# Side-chain changes in a minibinder for an ABC transporter ATP-binding protein

Our target is an ABC transporter ATP-binding protein from Bacilli.

Target sequence: MNEIITLKNIQLELKKTCVFQNLNFSCKQGEIIGITGANGSGKSVLFKLIAGLYSPSYGEVLINGENIVPERKIPANLGALIEEPGFINYYSGFKNLQYLASIRGVVGNQEINDTLKIVGLYEQKDQKVKTYSLGMRKKLGIAQAIMENPSILLLDEPMNALDKSSVENMRTLFRKLSSEKGTTILIASHSEEDIRILCDKVYAIEDKVCTLCSD

Starting minibinder sequence: MEEENLREIQKIFRRGGVSDEELWAFLEIVKADKEGPAEVLQLILEYYAGEKSEHLKNLAKRSVESM

In silico complex, binder last:
């Protein structure tokens, strides 16, 4: 069995509000999974559960077959863009990524530069983040999520604020990560076109559960 | 750095799979920053804690000041 993510019988309350009740979800390695649902339905909460940032009231979260709930582990091979990172505005995009990469030490300046080229931000890498447009900040967020070659990638609305050519480049990037590196990708998006082009399967969050939909 | 602050920082990083040795090396990088070492520590703490909070901001500031 090569399911890389499995959520079993999840019940989750946040501030006495029931967000999920008997939620189940699974995906296999290398799949691109679309997550749909109304704003406030729990898409970001689902990603935070998978990332180990929230603990469920009941149920299991299995990452590579390991239940992360008892120790509230953050999976080591996970990249995420769930909320805008708190980048240091007076540092350049490149310098922000250098600091983020420095704690694990698994990638250096060459890999960071290559990632900045891939996301289309290399020519602006030495500009201070405070000068970045919303689209450039989104690109920097995608770069930080992918630069260490994670096996699981969680992307909350990654295409928002991007122009058309950047959206097309990101579609190509995500497909290559899945097909060439076997990266498992979960994408929360309101764009039916992005979902149709990118996703192998689509789940909808509605009424506190996650339901597999048709392609 | 105060022992209580260090233990809290270690707890956050250990949950994220960062060894104490990796943390010590990173803290030397923070010390070397001439412009905003507290903001550098805050960035990484918030990343591994998975939240932004005044507590983490103050933890970063206190920790850098005691370095």
């Amino acid at each position: 069995m090569n399911e890389i993510i499995t959520l079993k019988n999840i019940q989750l309350e946040l501030k006495k509000t029931c967000v999920f009740q008997n939620l189940n979800f699974s995906c296999k390695q290398g799949e691109i999974i679309g997550i749909t649902g109304a704003n406030g339905s729990g898409k970001s909460v689902l990603f935070k559960l998978i990332a180990g940032l929230y603990s469920p009231s009941y149920g299991e979260v299995l990452i590579n077959g390991e239940n992360i709930v008892p120790e509230r582990k953050i999976p080591a091979n996970l990249g995420a863009l769930i909320e805008e990172p708190g980048f240091i505005n007076y540092y350049s995009g490149f310098k922000n990524l250098q600091y983020l990469a420095s704690i694990r030490g698994v990638v250096g300046n060459q890999e960071i530069n290559d990632t900045l080229k891939i996301v289309g931000l290399y020519e602006q890498k030495d500009q201070k983040v405070k000068t970045y447009s919303l689209g450039m900040r989104k690109k920097l967020g995608i770069a930080q999520a992918i630069m260490e070659n994670p096996s699981i990638l969680l992307l909350d609305e990654p295409m928002n604020a991007l122009d058309k050519s950047s959206v097309e480049n990101m579609r190509t990037l995500f497909r290559k990560l899945s097909s060439e590196k076997g990266t498992t990708i979960l994408i929360a998006s309101h764009s039916e076109e992005d979902i149709r082009i990118l996703c192998d399967k689509v789940y909808a969050i509605e009424d506190k559960v996650c339901t597999l939909c048709s392609d | 750095m105060e022992e209580e602050n260090l233990r809290e920082i270690q707890k956050i990083f250990r949950r994220g799979g960062v060894s104490d040795e990796e943390l010590w090396a990173f803290l030397e990088i923070v010390k070397a920053d001439k412009e905003g070492p507290a903001e550098v520590l805050q960035l990484i703490l918030e990343y591994y804690a998975g939240e932004k909070s005044e507590h983490l901001k103050n933890l970063a500031k206190r920790s850098v000041e005691s370095m």

Nothing here is measured in a lab: the structures and the effect of every change are computed predictions.

## Gly36Asn + Val40Phe

We begin with binder Gly36, a loop residue whose backbone hydrogen-bonds to target Tyr91, and Val40 in helix 3, which rests against target Tyr99. Both become larger.

Computed binding goes down sharply, and the starting design remains the incumbent, our best so far. The variant cannot be placed reliably on the target. A phenyl ring may crowd Tyr99, though we cannot separate that from the asparagine's effect.

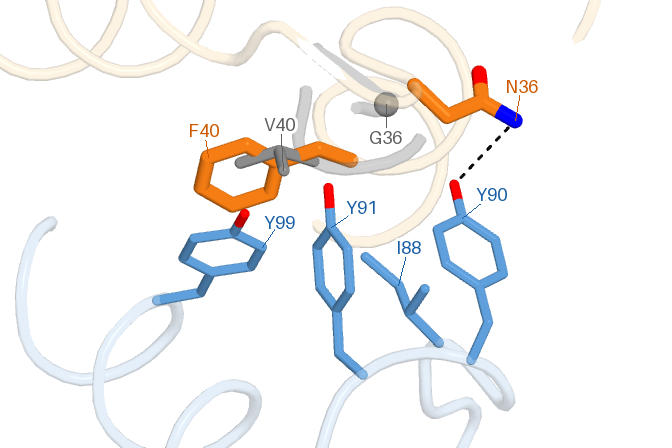
Gly36Asn + Val40Phe, with old side chains in gray, new ones in orange, and target Ile88, Tyr90, Tyr91 and Tyr99 in blue. Each close-up shows one of several predicted models, with close polar atoms joined by dashes; the text follows the consensus of the predictions, so the two can differ.

## Glu35Asp + Ala49Lys

Next we shorten binder Glu35, which lies in a loop against target Tyr91. We also put lysine in place of Ala49, a helix 3 residue that grazes target Leu53.

This variant is expected to be a much weaker binder. No dependable arrangement emerges, so we can only suggest that aspartate reaches the tyrosine poorly, or that a charge is unwelcome beside leucine.

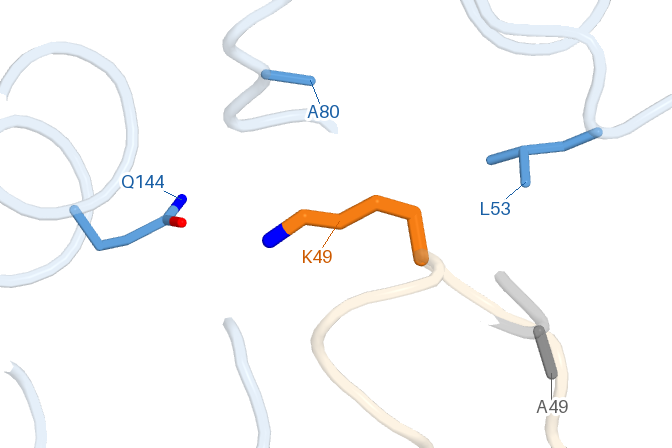
Ala49Lys, overlaid on the earlier pose, with target Leu53, Ala80 and Gln144.

## Gly36Ile + Glu39Phe

In this step Gly36, the backbone partner of target Tyr91, becomes isoleucine. Binder Glu39 in helix 3, which touches target Ile88 and Tyr90 and hydrogen-bonds to the latter, becomes phenylalanine.

The pair is predicted to impair binding severely. The binder now sits differently, with Phe39 against target Ala51, Leu78, Gly79 and Ala80, and Ile36 just brushing target Ile103 and Arg104. Perhaps trading a hydrogen-bonding group for a greasy ring helps unseat the original arrangement.

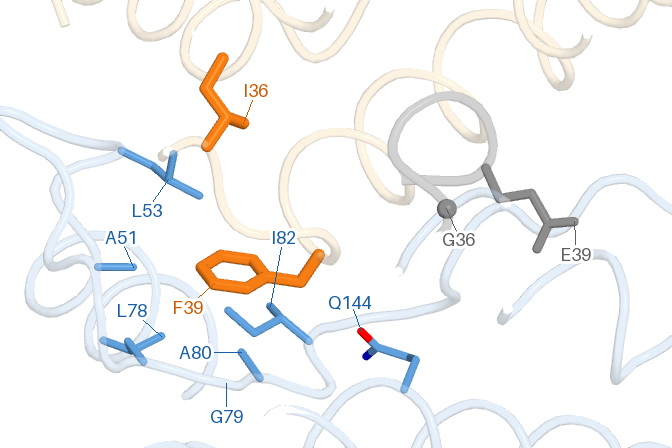
Gly36Ile + Glu39Phe, with the old binder overlaid on the new pose, near target Ala51, Leu78, Gly79 and Ala80.

## Arg15Tyr + Gly16Val

Let's turn to helix 1. Binder Arg15 lies against target Arg72, despite their shared positive charge, and makes a main-chain hydrogen bond with target Ile74. Next door, the backbone of Gly16 bonds to target Arg104.

These changes are computed to be highly unfavorable, and they leave no trustworthy complex. Any relief from charge repulsion seems to be outweighed, possibly because branched valine fits this part of the helix badly.

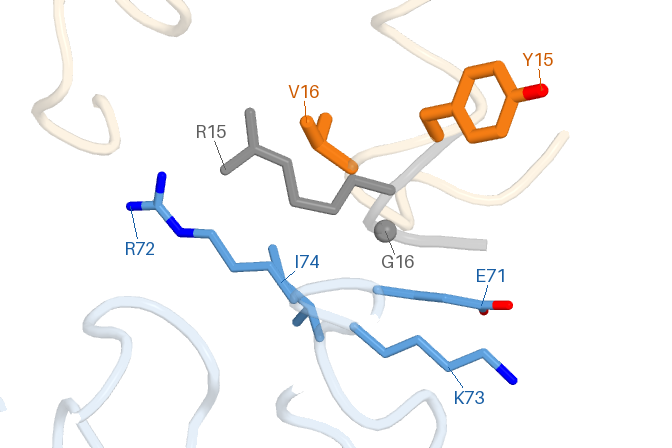
Arg15Tyr + Gly16Val on the earlier pose, beside target Glu71, Arg72, Lys73 and Ile74.

## Gly16Ala + Ile44Ala

Now consider two alanines. One adds a methyl group to binder Gly16, whose backbone bonds to target Arg104. The other trims Ile44 in helix 3, which contacts target Leu100.

Computed binding goes up, and both changes enter the new incumbent. Ala16 keeps the bond to Arg104, while Ala44 meets target Ile103. Alanine may steady helix 1 better than glycine does, and a smaller residue may let helix 3 settle more comfortably. Either could account for the gain.

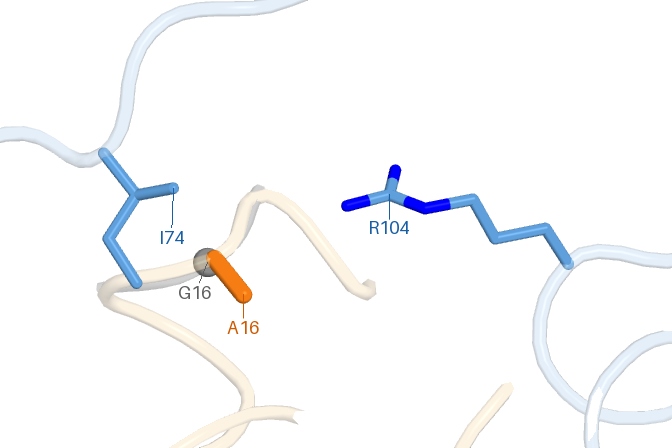
Gly16Ala with target Ile74 and Arg104.

## Gly17Lys + Glu22Ile

Both of these binder residues sit at the fringe of the interface. Gly17, in a loop, skims target Arg104, and Glu22, in helix 2, only just reaches target Ile103 and Arg104.

Predicted binding falls a long way below the incumbent's, and the binder's position becomes uncertain. Lysine adds a positive charge near Arg104 as isoleucine removes a negative one, which could be costly. The loop may also need glycine's flexibility.

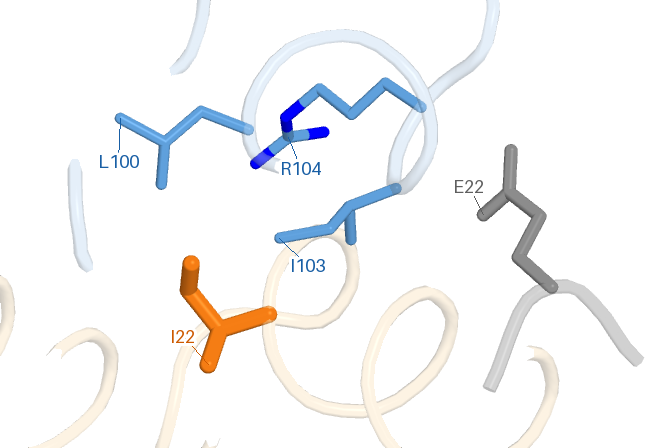
Glu22Ile on the earlier pose, with target Leu100, Ile103 and Arg104.

## Gly36Leu + Tyr47Arg

Here leucine replaces binder Gly36, the loop residue bonded to target Tyr91. Arginine replaces Tyr47 in helix 3, which leans on target Leu100.

The combination is computed to be strongly unfavorable, with no reliable contacts to inspect. A plausible cost is putting a charged group where an aromatic ring covers a hydrophobic side chain, although this step alone cannot assign the blame.

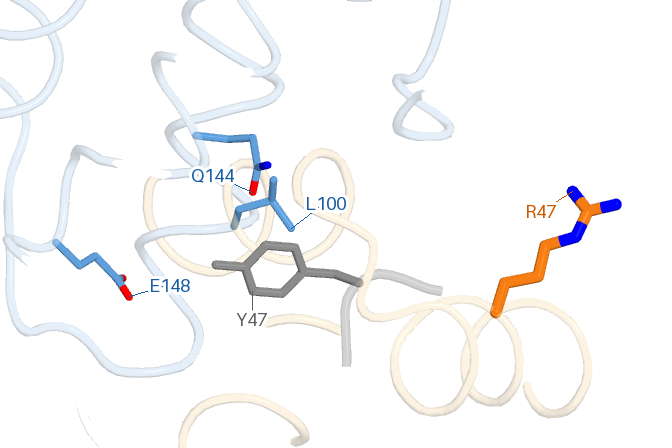
Tyr47Arg on the earlier pose, near target Leu100, Gln144 and Glu148.

## Leu43Ile + Tyr47Phe

We stay in helix 3. In the incumbent, Leu43 nestles among target Phe87, Ile88 and Leu100, and Tyr47 also touches Leu100. One change moves a branch point, and the other removes a hydroxyl.

Computed binding drops steeply, and no convincing complex forms. Both side chains remain hydrophobic, so greasiness alone appears insufficient. Branching next to the backbone may spoil the fit at 43, or the hydroxyl may matter in a way the contacts do not show.

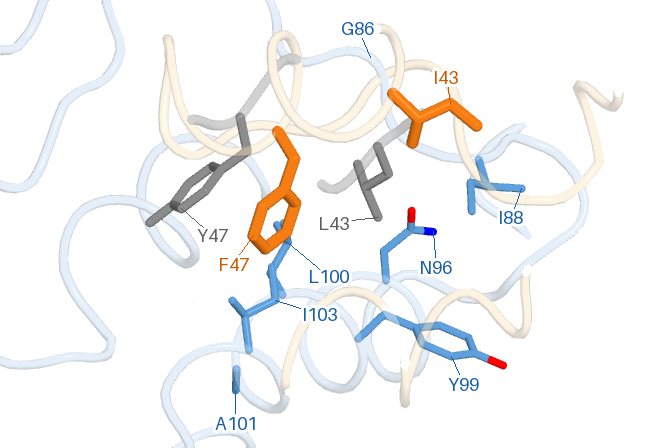
Leu43Ile + Tyr47Phe on the earlier pose, with target Gly86, Ile88, Asn96, Leu100 and Ile103.

## Arg15Ile + Ala16Asp

Back in helix 1, the incumbent's Arg15 lies along target Arg72 and hydrogen-bonds to its backbone. Ala16 holds target Arg104 through its own backbone.

We get what is expected to be a far weaker binder, without a settled position on the target. You might imagine aspartate pairing with Arg104, but we have no evidence that it does. It is a poor helix former, and isoleucine cannot make arginine's side-chain hydrogen bonds, so both may contribute.

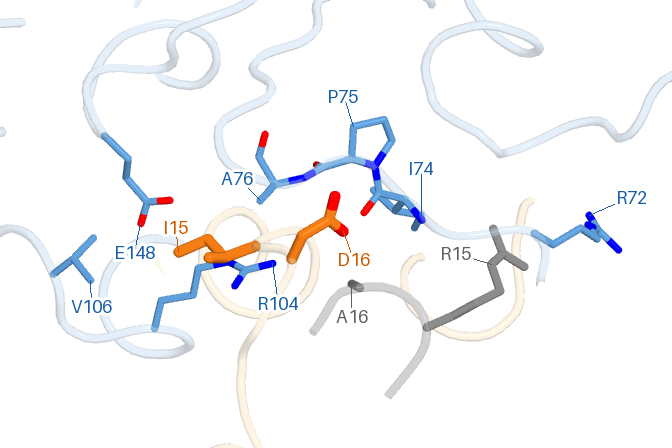
Arg15Ile + Ala16Asp on the earlier pose, among target Arg72, Ile74, Arg104 and Glu148.

## Val18Lys + Val40Met

This step lengthens two binder valines. Val18 sits in a loop against target Ile103, and Val40 sits in helix 3 against target Tyr99.

Together the changes are predicted to impair binding greatly, and the binder has no clear placement. Lysine probably suits the nonpolar Ile103 badly. Methionine, like phenylalanine earlier, may be too large at 40, but neither is tested alone.

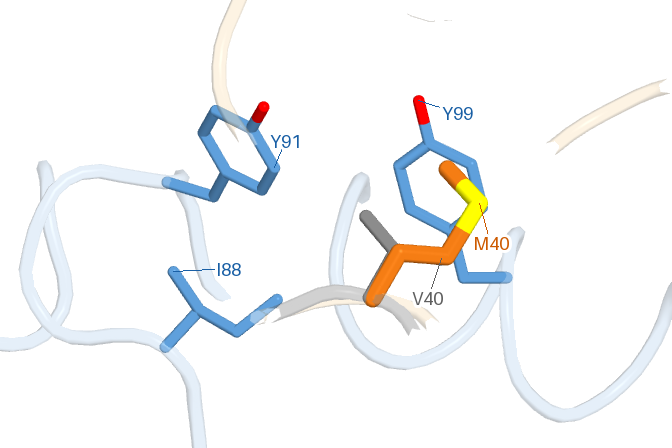
Val40Met on the earlier pose, with target Ile88, Tyr91 and Tyr99.

## Glu22Ile + Gly50Ser

Isoleucine again replaces binder Glu22, at the edge of target Ile103 and Arg104. Its companion this time is serine at Gly50, a loop residue in faint contact with target Lys48 and Leu53.

Computed binding goes down by a wide margin, leaving no credible arrangement. Such light contacts do not explain so large a loss. Glu22Ile is common to two unfavorable pairs, which makes it a suspect, though each pair also removes a loop glycine.

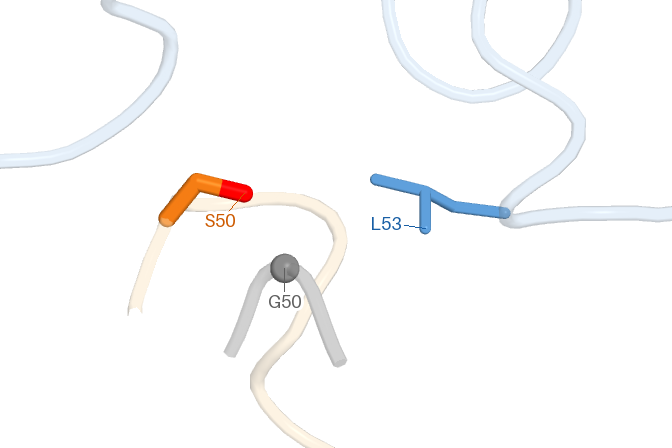
Gly50Ser on the earlier pose, beside target Leu53.

## Ala16Ile + Glu22Asp

Now binder Glu22 keeps its charge but becomes shorter, at its spot bordering target Ile103 and Arg104. Ala16, whose backbone bonds to that same arginine, grows into isoleucine.

The result is computed to be very unfavorable, and its geometry is too uncertain to read. As with valine, a branched side chain at 16 may crowd the close approach to Arg104. We cannot exclude a cost from the aspartate.

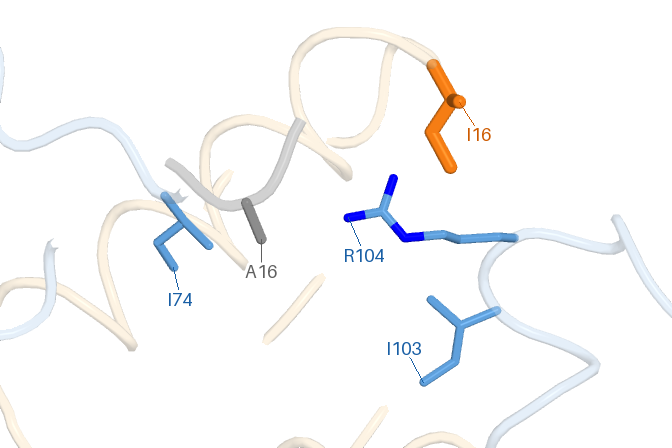
Ala16Ile on the earlier pose, with target Ile74, Ile103 and Arg104.

## Gly36Leu + Leu43Met

Leucine returns at binder Gly36, the backbone partner of target Tyr91. Alongside it, methionine replaces Leu43, which contacts target Phe87, Ile88 and Leu100.

This variant is expected to be a stronger binder, and it becomes the incumbent. Leu36 keeps the backbone hydrogen bond and adds packing against Tyr91. Met43 retains the old partners and also reaches target Asn96. Elsewhere, binder Glu35 gains a salt bridge to target Lys95, and Val40 picks up target Ile88.

Flexible, unbranched methionine may follow this surface better while leucine covers the tyrosine ring, but the credit belongs to the pair. Since Leu36 can be accommodated, Tyr47Arg now looks the likelier cause of that earlier loss.

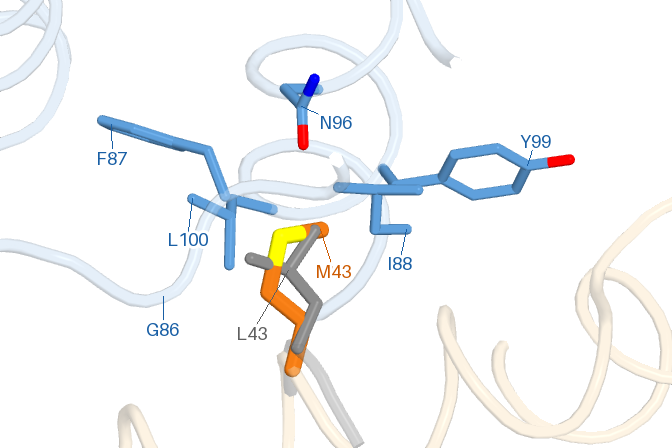
Leu43Met among target Gly86, Phe87, Ile88, Asn96, Tyr99 and Leu100.

## Phe13Arg + Ala16Leu

In helix 1 of this incumbent, Phe13 rests on target Ile103. Ala16 now touches target Ile74 as well as bonding to target Arg104.

With arginine and leucine in their places, computed binding plunges, and we have no reliable complex. Arginine brings positive charge to a hydrophobic contact next to Arg104, and leucine may not fit beside Ile74. Either is a reasonable explanation.

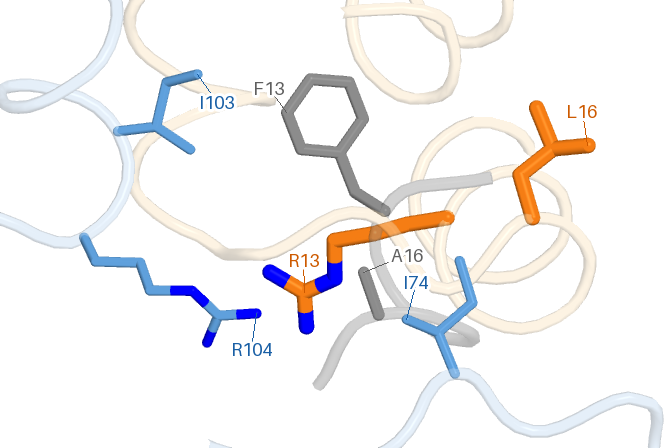
Phe13Arg + Ala16Leu on the earlier pose, with target Ile74, Ile103 and Arg104.

## Phe13Trp + Ala16Ile

We take the same binder positions with different chemistry. Phe13, on target Ile103, stays aromatic but grows, and Ala16, by target Ile74 and Arg104, becomes isoleucine.

A large loss of binding is predicted, again without a dependable placement. Every replacement larger than alanine at 16 has come with a steep drop, which suggests that space is tight there. Each has a companion change, however, and tryptophan's bulk could also interfere.

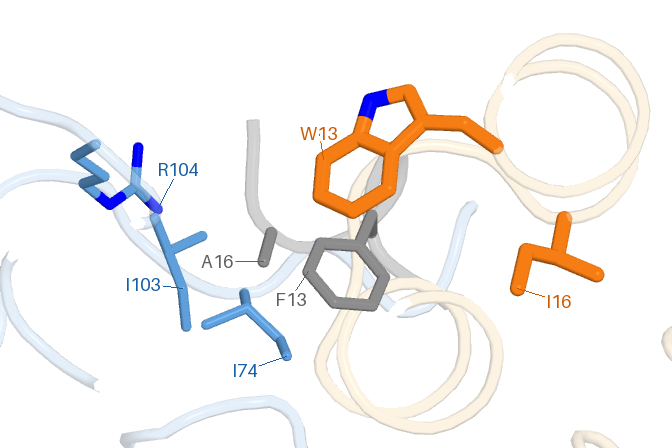
Phe13Trp + Ala16Ile on the earlier pose, near target Ile74, Ile103 and Arg104.

## Arg15Leu + Gly50Phe

The incumbent's Arg15 hydrogen-bonds to the backbone of target Gly52, lies against target Arg72 and shares a main-chain bond with target Ile74. Binder Gly50, in its loop, hardly reaches target Leu53.

Making both hydrophobic is computed to be deeply unfavorable, and the binder finds no definite seat. Leucine would forfeit the side-chain bond to Gly52, while phenylalanine might strain a loop shape that glycine adopts easily.

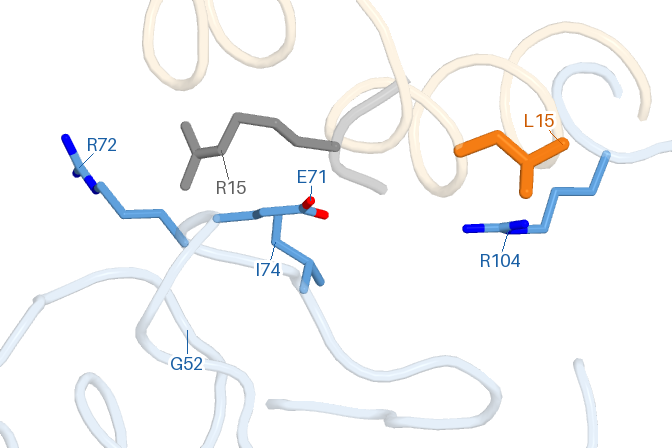
Arg15Leu on the earlier pose, with target Gly52, Glu71, Arg72, Ile74 and Arg104.

## Glu22Arg + Tyr48Leu

Here we reverse the charge of binder Glu22, which makes only glancing contact with target Ile103 and Arg104. Leucine replaces Tyr48 in helix 3, which touches Ile103 and hydrogen-bonds to Arg104.

The pair is predicted to improve binding, so we keep both changes. Arg22 hydrogen-bonds to the backbones of target Ser102, Ile103 and Arg104, and lies against Arg104. Leu48 gives up the tyrosine's hydrogen bond but stays on Ile103. Binder Val18 also gains contact with Arg104, and binder Tyr47 with Ile103.

A target helix ends here, and arginine is well suited to reach the free carbonyls at such an end. That may outweigh having a like charge nearby, though the leucine's share of the gain is unknown.

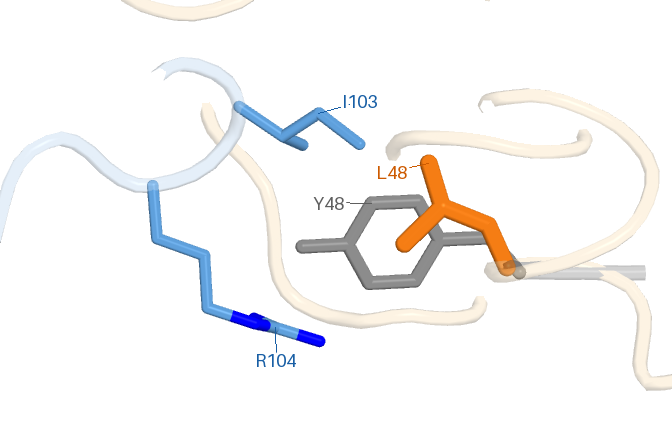
Tyr48Leu with target Ile103 and Arg104.

## Gly16Ala + Glu22Arg + Gly36Leu + Leu43Met + Ile44Ala + Tyr48Leu

These changes together give the best design of the series. It is expected to be a much stronger binder than the start, and its interface is predicted with confidence.

Final sequence: MEEENLREIQKIFRRAGVSDERLWAFLEIVKADKELPAEVLQMALEYLAGEKSEHLKNLAKRSVESM

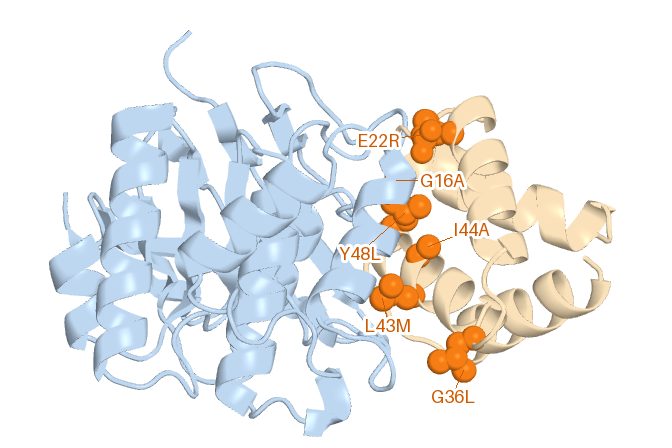
The whole final complex, with the target in pale blue, the binder in pale orange and side chains that differ from the start as orange spheres.

So what does this target want? The predictions favor hydrophobic cover over target Ile88, Tyr99, Leu100 and Ile103. Binder helix 3 supplies much of it, with compact Val40 and Ala44, flexible Met43, aromatic Tyr47 and nonpolar Leu48. Binder Val18, Phe26 and Ile29 extend that surface.

Around it, they favor well-placed polar groups. Binder Asp33 hydrogen-bonds to target Tyr91 and Tyr99, and Glu35 pairs with target Lys95, while neighboring Leu36 covers Tyr91. The binder's long, basic Arg15, Arg22 and Lys52 reach the target backbone at Gly52, Ser102 through Arg104, and Glu84, respectively. A small residue at binder position 16 preserves the backbone bond to Arg104.

The predictions argue against bulk at binder positions 16 and 40, positive charge at 13, 18 and 47, isoleucine at 22 or 43, and giving up Arg15, Glu39 or the loop glycines at 17 and 50. Because every step changes two residues, each of these preferences remains an inference from pairs.